Biochemist: The target is a DUF473 domain-containing protein from Methanosarcinaceae, and the binder is a nanobody. Nobody has measured binding here: the complexes and the effects of every substitution alike are computed by a structure prediction model.

Target sequence: MEYIALTGIADSVIEILKKHELRTLEIRNPQNFFGVLGLNAGDSVLLTSTSLQDLTDGTSGLIAKVIQKEISVHSFVSSNDLYIEERETLSARIQLECRHMARVRSVISNEIGKPVRVDARDISCYEAR

Starting nanobody, numbered straight along the chain: QVQLVESGGGLVQAGGSLRLSCAASGSTFSDMVMGWYRQAPGKQRELVAVIFWDGKTNYADSVEGRSTISSDNAKNTVYLQLSSLKPEDTAVYYCNAMEEDPRDQNEILLYWGQGTQVTVSS

Backbone model:
Amino acid sequence: MEYIALTGIADSVIEILKKHELRTLEIRNPQNFFGVLGLNAGDSVLLTSTSLQDLTDGTSGLIAKVIQKEISVHSFVSSNDLYIEERETLSARIQLECRHMARVRSVISNEIGKPVRVDARDISCYEAR
Amino acid sequence: QVQLVESGGGLVQAGGSLRLSCAASGSTFSDMVMGWYRQAPGKQRELVAVIFWDGKTNYADSVEGRSTISSDNAKNTVYLQLSSLKPEDTAVYYCNAMEEDPRDQNEILLYWGQGTQVTVSS
């Protein structure tokens, strides 16, 4: 199965999602943000605590269904003695429903500015750590 | 540095259609995610549609089935076709370009157009 992967998700967040089965996450990391842009409600996504750099075959992940997403643009002003700077940041809020575990068989793409894509085989929740 | 210029906004009756255009200059599309956002008075700016440099698209739920984002790479132009317009679609529509900052991979570089007003009368 091919999935968009969200990487570097804290283990504690993944464990909460397993226990409560439904959770909303805030995504600020650029690579994961591009991944969320590529997702629609009803899609499945792989979440892993493994970093993008360490993602490889054998990596374990949680498969979740996208229930909904919201993209937010945030503006703030910063200043110092020399100048005033207005900056914008992007974030996504994504509501996920836990489905099952999977193990990565191969990384299909991980290029800068693209969603991370993996091929993974489904496994039972009890087989994953 | 990327400059974005929107056009095609205006007043339209409910049920009508509009095509918004965004011309980009100063750089190429090849490594960018392009998109349209909108902002109604008193509300946060929200995503409408995005198009990746490989042609894949994604739409907000509120416009899915009523909008089409497309690009013409030869003209460095992105389009948003809106149809079956509703009064709640009234907003300023902004063209956006995004890329990873080559100097800091933890940052997204954002470029915005000036916006074009779309007003849908009932």

Biochemist: The first mutant is Ile108Thr, in CDR3. In the starting design, which is our first baseline, Ile108 packs against the target's Pro30 and Phe33. What happens when threonine takes its place?

Structural biologist: The substitution is predicted to be harmful, so the baseline keeps Ile108. The model doesn't place Thr108 with any confidence, so there are no new contacts to describe. A likely reason is polarity: threonine is smaller and carries a hydroxyl, which offers less to a proline and a phenylalanine than a purely hydrophobic side chain does.

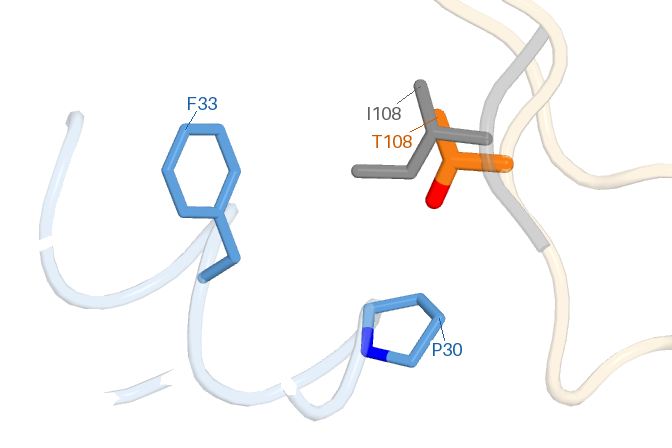
Close-up of Ile108Thr, with the old side chain in gray, the new one in orange and the target's Pro30 and Phe33 in blue. The close-ups each come from a single predicted structure, whose polar contacts are dashed; some don't hold up in repeat predictions, and the text doesn't count them.

Biochemist: Next is Asn58Tyr, in CDR2. The binder's Asn58 is busy: its side chain hydrogen-bonds to the backbone of the target's Leu37 and Leu39 and to Asn40 and Lys69, and it also packs on Leu37. Can tyrosine stand in for it?

Structural biologist: It is predicted to be harmless, neither better nor worse than the baseline, which stays as it was. Tyr58 gives up the asparagine's hydrogen bonds but packs on the target's Leu37 and Gly38 and makes a new hydrogen bond to Arg117. Elsewhere, the binder's Trp112 loses its hydrogen bond to Glu88. Tyrosine is both aromatic and able to hydrogen-bond, which may be how it compensates.

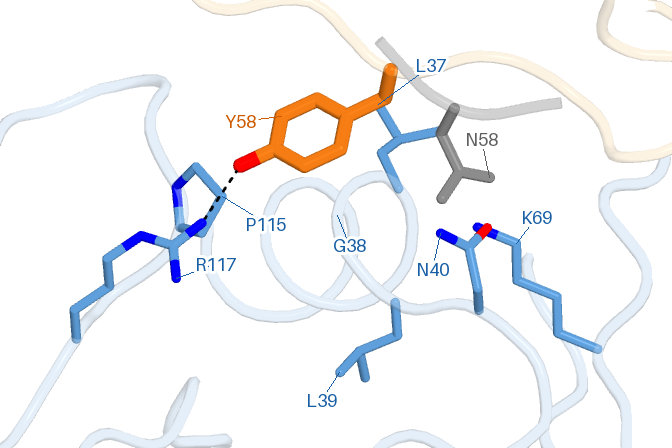
Close-up of Asn58Tyr, with the target's Leu37, Gly38, Leu39, Asn40, Lys69, Pro115 and Arg117 drawn.

Biochemist: Same position, different chemistry: Asn58Leu. The baseline contacts are those I just listed. Leucine is close to asparagine in size but has no polar group. How does it fare?

Structural biologist: This one is predicted to be harmful, and Asn58 stays. Leu58 has no reliable placement in the model. The probable cause is that leucine's side chain cannot hydrogen-bond, so the polar groups that asparagine satisfied on the target are left without a partner.

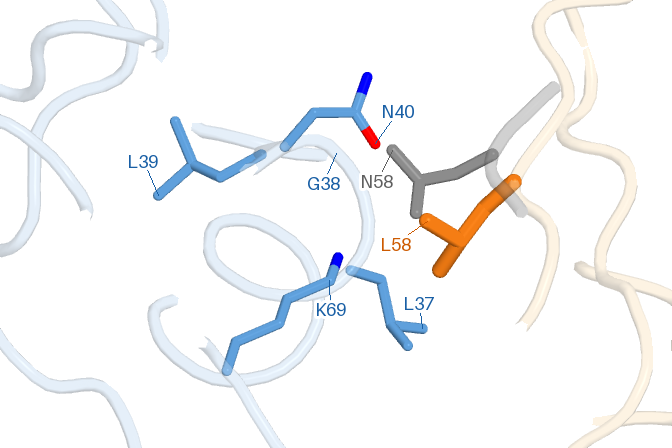
Close-up of Asn58Leu, with the target's Leu37, Gly38, Leu39, Asn40 and Lys69 drawn.

Biochemist: Back to CDR3 for Gln105Leu. Gln105 only grazes the target's Pro30 and Ile112. Both are hydrophobic, so does a hydrophobic side chain change anything?

Structural biologist: Very little; the mutant is predicted to be harmless and is not carried forward. Leu105 still only brushes Pro30 and no longer reaches Ile112, while the binder's Asn58 loses its packing on Leu37. With so light a contact, the side chain probably has little influence here.

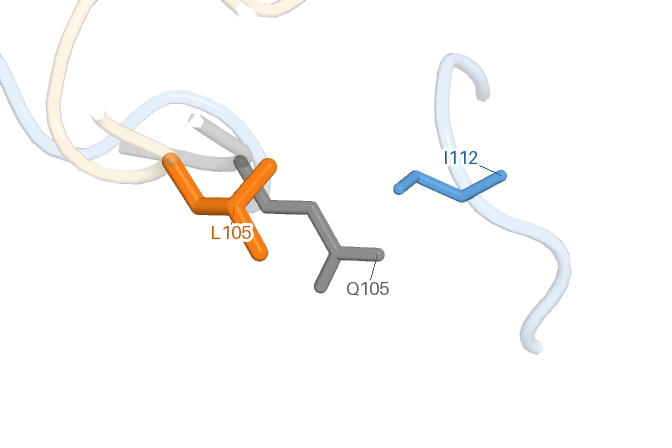
Close-up of Gln105Leu, with the target's Ile112 drawn.

Biochemist: Two residues along is Glu107, also in CDR3, which makes only slight contact with the target's Pro30. The mutant is Glu107Phe, trading a charge for a large aromatic ring. Does the ring find a surface?

Structural biologist: Not in the model. The substitution is predicted to be harmless, and the baseline is unchanged. Phe107 touches Pro30 as lightly as the glutamate did, and the binder's Trp112 no longer packs on Glu88. Neither the charge nor the ring seems to matter much at this spot.

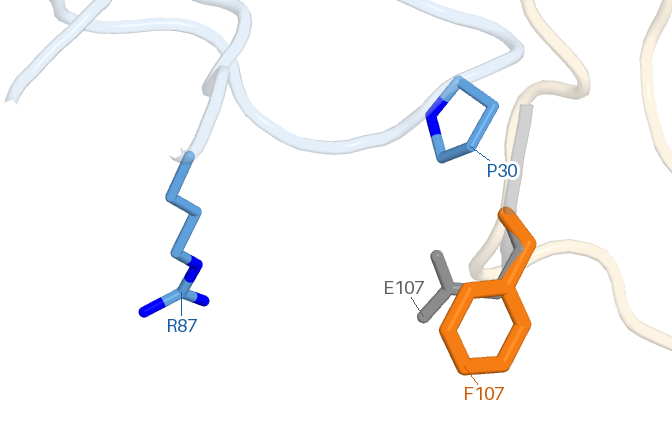
Close-up of Glu107Phe, with the target's Pro30 and Arg87 drawn.

Biochemist: Then take the opposite approach at the same residue, Glu107Ser, which puts a small polar side chain beside Pro30 in place of the long acidic one. What does that do?

Structural biologist: It is also predicted to be harmless, and Glu107 remains in the baseline. Ser107 has the same faint contact with Pro30, and Trp112 again loses its packing on Glu88. A large ring and a small hydroxyl give the same result, which fits a side chain that does little work at the interface.

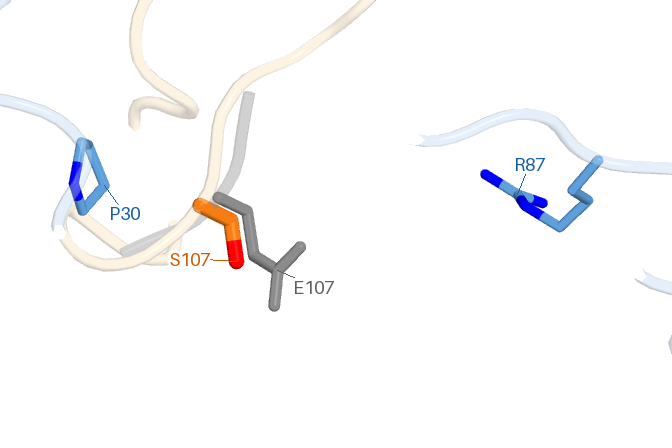
Close-up of Glu107Ser, with the target's Pro30 and Arg87 drawn.

Biochemist: Now Ile108Leu. Ile108 still sits on the target's Pro30 and Phe33, and leucine has the same number of carbons, only branched differently. Does so small a change register?

Structural biologist: It does: the substitution is predicted to be very helpful, a large gain, and Leu108 enters the baseline. It keeps Pro30 and Phe33 and adds Phe34. Around it, the binder's Trp53 now packs on Glu111 and hydrogen-bonds to the backbone of Ile112, and Asp54 packs on Lys114. There are losses too: Leu47 leaves Ile71, Asn58 drops its hydrogen bond to Lys69, and Glu100 drops the one to the backbone of Gly113. The likeliest reason is that leucine's shape covers more of this hydrophobic patch.

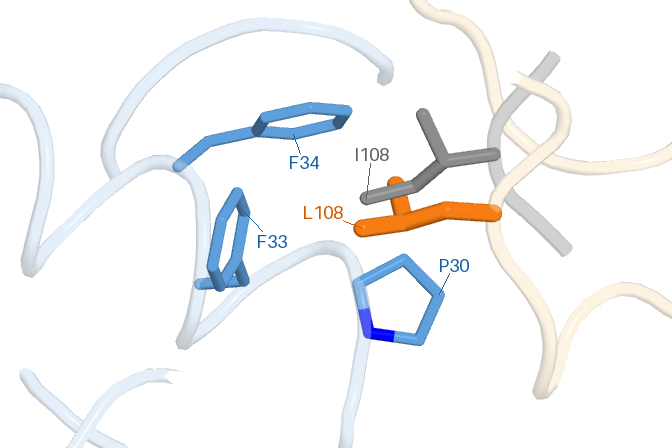
Close-up of Ile108Leu, with the target's Pro30, Phe33 and Phe34 drawn.

Biochemist: With Leu108 in the baseline, the next mutant is Gln105Pro. Gln105 now makes only a marginal contact with the target's Pro30. What does proline do there?

Structural biologist: It is predicted to be helpful, and Pro105 joins the baseline. Its own contact with Pro30 is as slight as before; the one gain is at a distance, where the binder's Asn58 hydrogen-bonds to the backbone of Leu39. The contacts don't really explain the improvement. Proline does restrict the backbone, so a stiffer CDR3 is possible, but that is a guess.

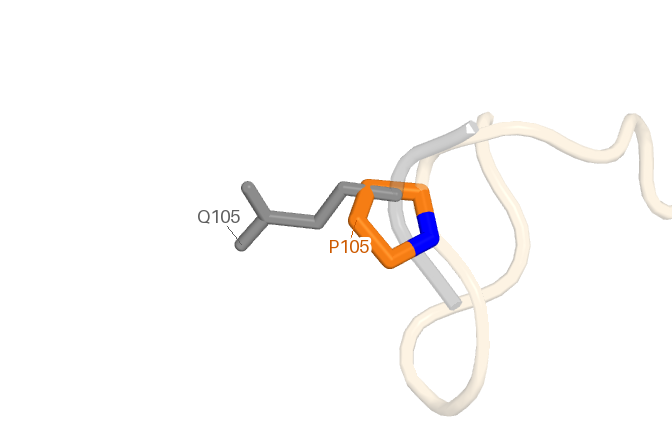
Close-up of Gln105Pro, where no target residue lies close enough to be drawn.

Biochemist: Leu110Val comes next, near the end of CDR3. In the current baseline Leu110 packs on the target's Thr89 and Leu90. Valine is hydrophobic too, but one carbon smaller. Which does the site prefer?

Structural biologist: The smaller one: the mutant is predicted to be helpful, and Val110 becomes part of the baseline. It rests on the same two residues, Thr89 and Leu90. Nearby, the binder's Trp112 gains packing on Leu90 but loses its hydrogen bond to Glu88, and Met98 moves off Phe34. Perhaps the smaller side chain simply fits better in the space available.

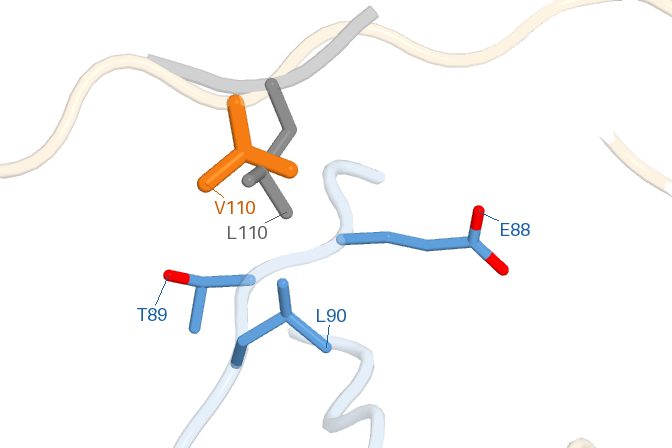
Close-up of Leu110Val, with the target's Glu88, Thr89 and Leu90 drawn.

Biochemist: Position 107 again, this time as Glu107Ile in the updated baseline. The glutamate still does no more than skim the target's Pro30. Is a branched hydrophobic side chain any different?

Structural biologist: No, it is predicted to be harmless, so Glu107 stays. Ile107 meets Pro30 just as lightly, and no other contact shifts. Like phenylalanine and serine before it, isoleucine seems to have too little target within reach to matter.

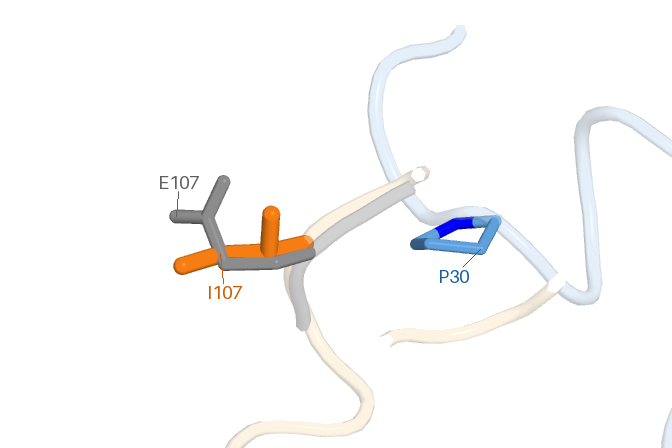
Close-up of Glu107Ile, with the target's Pro30 drawn.

Biochemist: Pro102Asp is another CDR3 substitution, but Pro102 has no steady contact with the target. Does introducing a negative charge there have any effect?

Structural biologist: None worth noting; it is predicted to be harmless, and Pro102 is kept. Asp102 has no lasting target contact either, so its charge probably has no close partner to attract or repel.

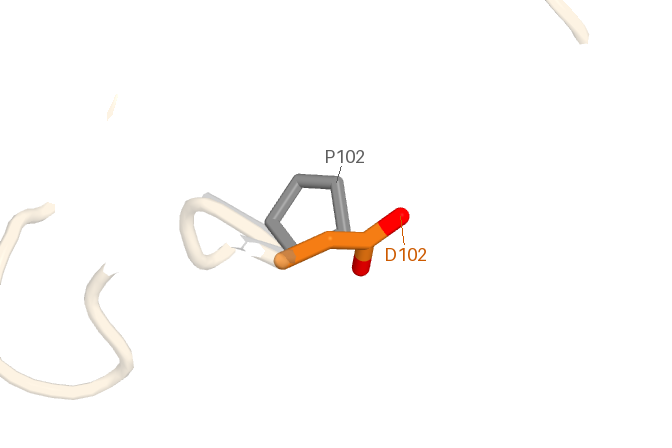
Close-up of Pro102Asp, where no target residue lies close enough to be drawn.

Biochemist: Then Asn106Ser, also in CDR3. Asn106 lightly touches the target's Asn29 and Pro30. Serine is shorter but still polar. Is anything lost?

Structural biologist: Apparently not. The substitution is predicted to be harmless, and the baseline holds on to Asn106. Ser106 has equally light contacts, now with Arg28 and Pro30. One small polar group replaces another at the edge of the contact, so little change is unsurprising.

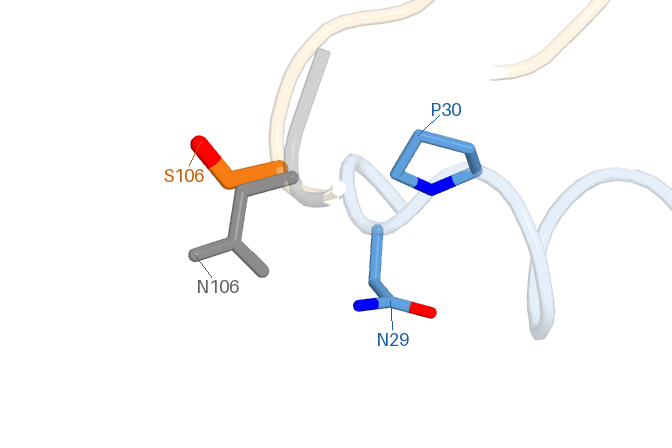
Close-up of Asn106Ser, with the target's Asn29 and Pro30 drawn.

Biochemist: Glu100Val is a bolder change in CDR3. Glu100 packs on the target's Pro30 and Ile112, an odd setting for an acid. Does valine suit it better?

Structural biologist: The prediction sees no real difference: harmless, and Glu100 stays. Val100 keeps Ile112 and exchanges Pro30 for Phe34, while the binder's Val33 loses its packing on Gly113. Valine matches its hydrophobic neighbours better, but with one contact gained and others lost, the changes may offset each other.

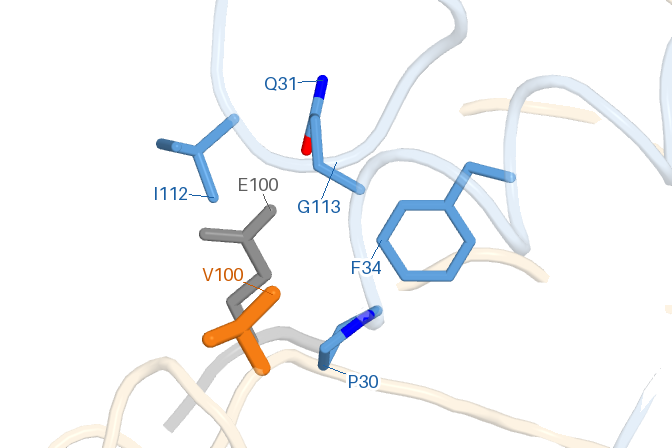
Close-up of Glu100Val, with the target's Pro30, Gln31, Phe34, Ile112 and Gly113 drawn.

Biochemist: Back to position 110 with Val110Trp. Val110 packs on the target's Thr89 and Leu90, and tryptophan brings far more surface. Does it use it?

Structural biologist: It uses it, yet the mutant is predicted to be harmful, and Val110 remains. Trp110 packs on Glu88, Thr89 and Leu90 and hydrogen-bonds to the backbone of Glu88. The binder's Met98 gains packing on Phe34, while Tyr37 loses Leu90. By contacts alone this should look good, so they don't explain the result. Sheer bulk is a plausible culprit, given that the change from leucine to the smaller valine is favored here.

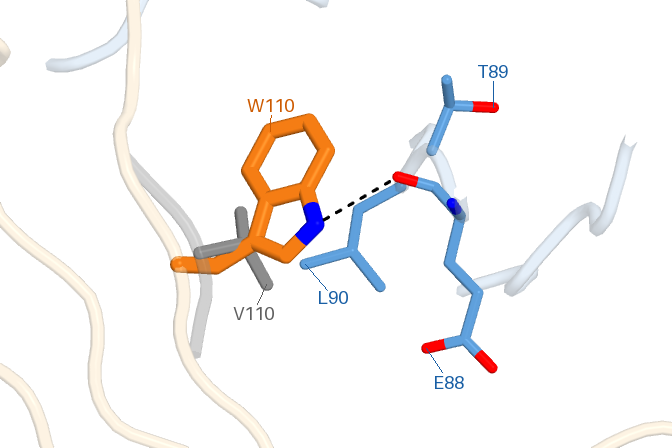
Close-up of Val110Trp, with the target's Glu88, Thr89 and Leu90 drawn.

Biochemist: In CDR2, Lys56 packs on the target's Arg117 even though both are positively charged. Lys56Asp reverses the binder's charge. Does that relieve the clash?

Structural biologist: On paper it should, but the substitution is predicted to be merely harmless, and Lys56 stays. Asp56 only just reaches Arg117 and forms no salt bridge with it; Met98 gains packing on Phe34. Aspartate is shorter than lysine, so the better charge may be offset by the weaker contact.

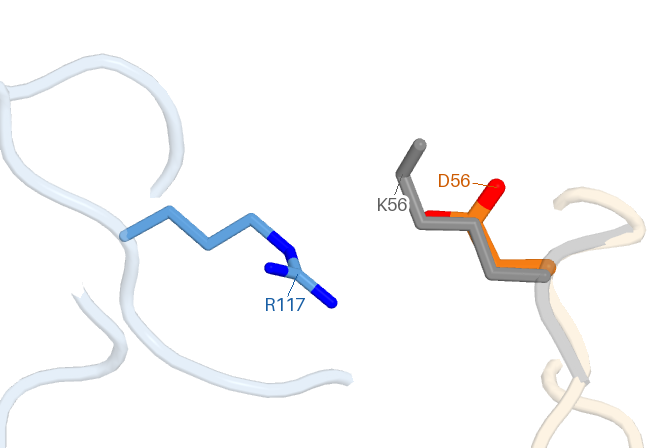
Close-up of Lys56Asp, with the target's Arg117 drawn.

Biochemist: Asn58 comes up once more, as Asn58Val. In the present baseline its side chain hydrogen-bonds to the backbone of the target's Leu37 and Leu39 and to Asn40, and it packs on Gly38. What does valine leave of that?

Structural biologist: Only the packing on Gly38, and the mutant is predicted to be severely harmful, so Asn58 is retained. Met98 gains Phe34, but Val33 loses Gly113. As with leucine, the side chain has no means of hydrogen bonding, which is the likely cost. Tyrosine, which does, is tolerated.

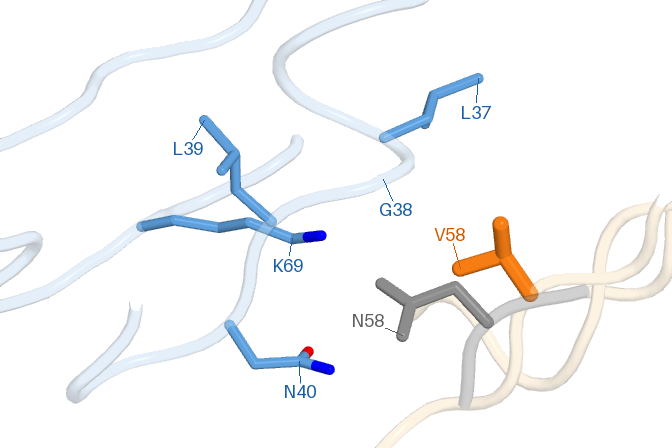
Close-up of Asn58Val, with the target's Leu37, Gly38, Leu39, Asn40 and Lys69 drawn.

Biochemist: And Trp53Tyr, in CDR2? Trp53 packs on the target's Glu111, Gly113 and Lys114, and its side chain hydrogen-bonds to the backbone of Ile112.

Structural biologist: That is predicted to be harmless, and Trp53 keeps its place. Tyr53 packs only on Gly113, and its backbone hydrogen-bonds with the backbone of that same glycine. The smaller aromatic covers less of the loop, yet the new backbone bond may make up for it.

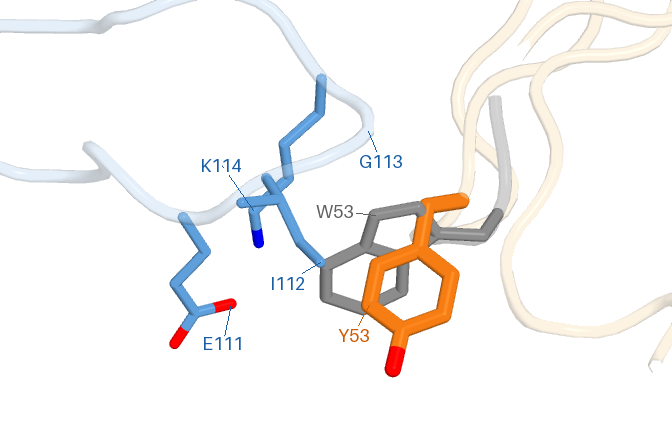
Close-up of Trp53Tyr, with the target's Glu111, Ile112, Gly113 and Lys114 drawn.

Biochemist: Where does that leave the best design?

Structural biologist: It is the starting nanobody with Gln105Pro/Ile108Leu/Leu110Val, predicted to be far better than the start, with a confidently modelled interface.

Best design: QVQLVESGGGLVQAGGSLRLSCAASGSTFSDMVMGWYRQAPGKQRELVAVIFWDGKTNYADSVEGRSTISSDNAKNTVYLQLSSLKPEDTAVYYCNAMEEDPRDPNELLVYWGQGTQVTVSS

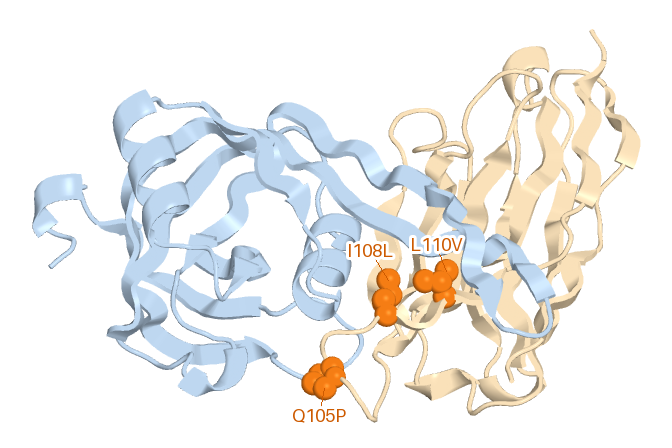
The whole complex of the best design, with the target in pale blue, the binder in pale orange and the side chains that differ from the start as orange spheres.

Biochemist: So what does this target want from a binder?

Structural biologist: The predictions favor a hydrophobic CDR3 against the target's Pro30, Phe33, Phe34 and Leu90. Position 108 carries much of that: leucine is best, isoleucine second, and polar threonine is worth avoiding. Position 110 calls for a compact hydrophobic residue, with valine ahead of leucine and tryptophan a poor choice despite its extra contacts.

Position 58 needs a side chain that can hydrogen-bond. Asparagine and tyrosine both serve, whereas leucine and valine are best avoided. Proline is favored at 105, though the contacts don't say why, and leucine there does no more than glutamine.

Other positions are forgiving. Residues 102, 106 and 107 hardly meet the target, and the changes tried there make little difference. Position 100 accepts glutamate or valine, 56 accepts lysine or aspartate, and 53 accepts either tryptophan or tyrosine. In the model, Phe52 and Met98 also pack on the hydrophobic surface, Arg45 forms a salt bridge with the target's Glu88, and Asp54 forms one with Lys114. None of those four is varied here, so keeping them is a cautious choice rather than a tested one.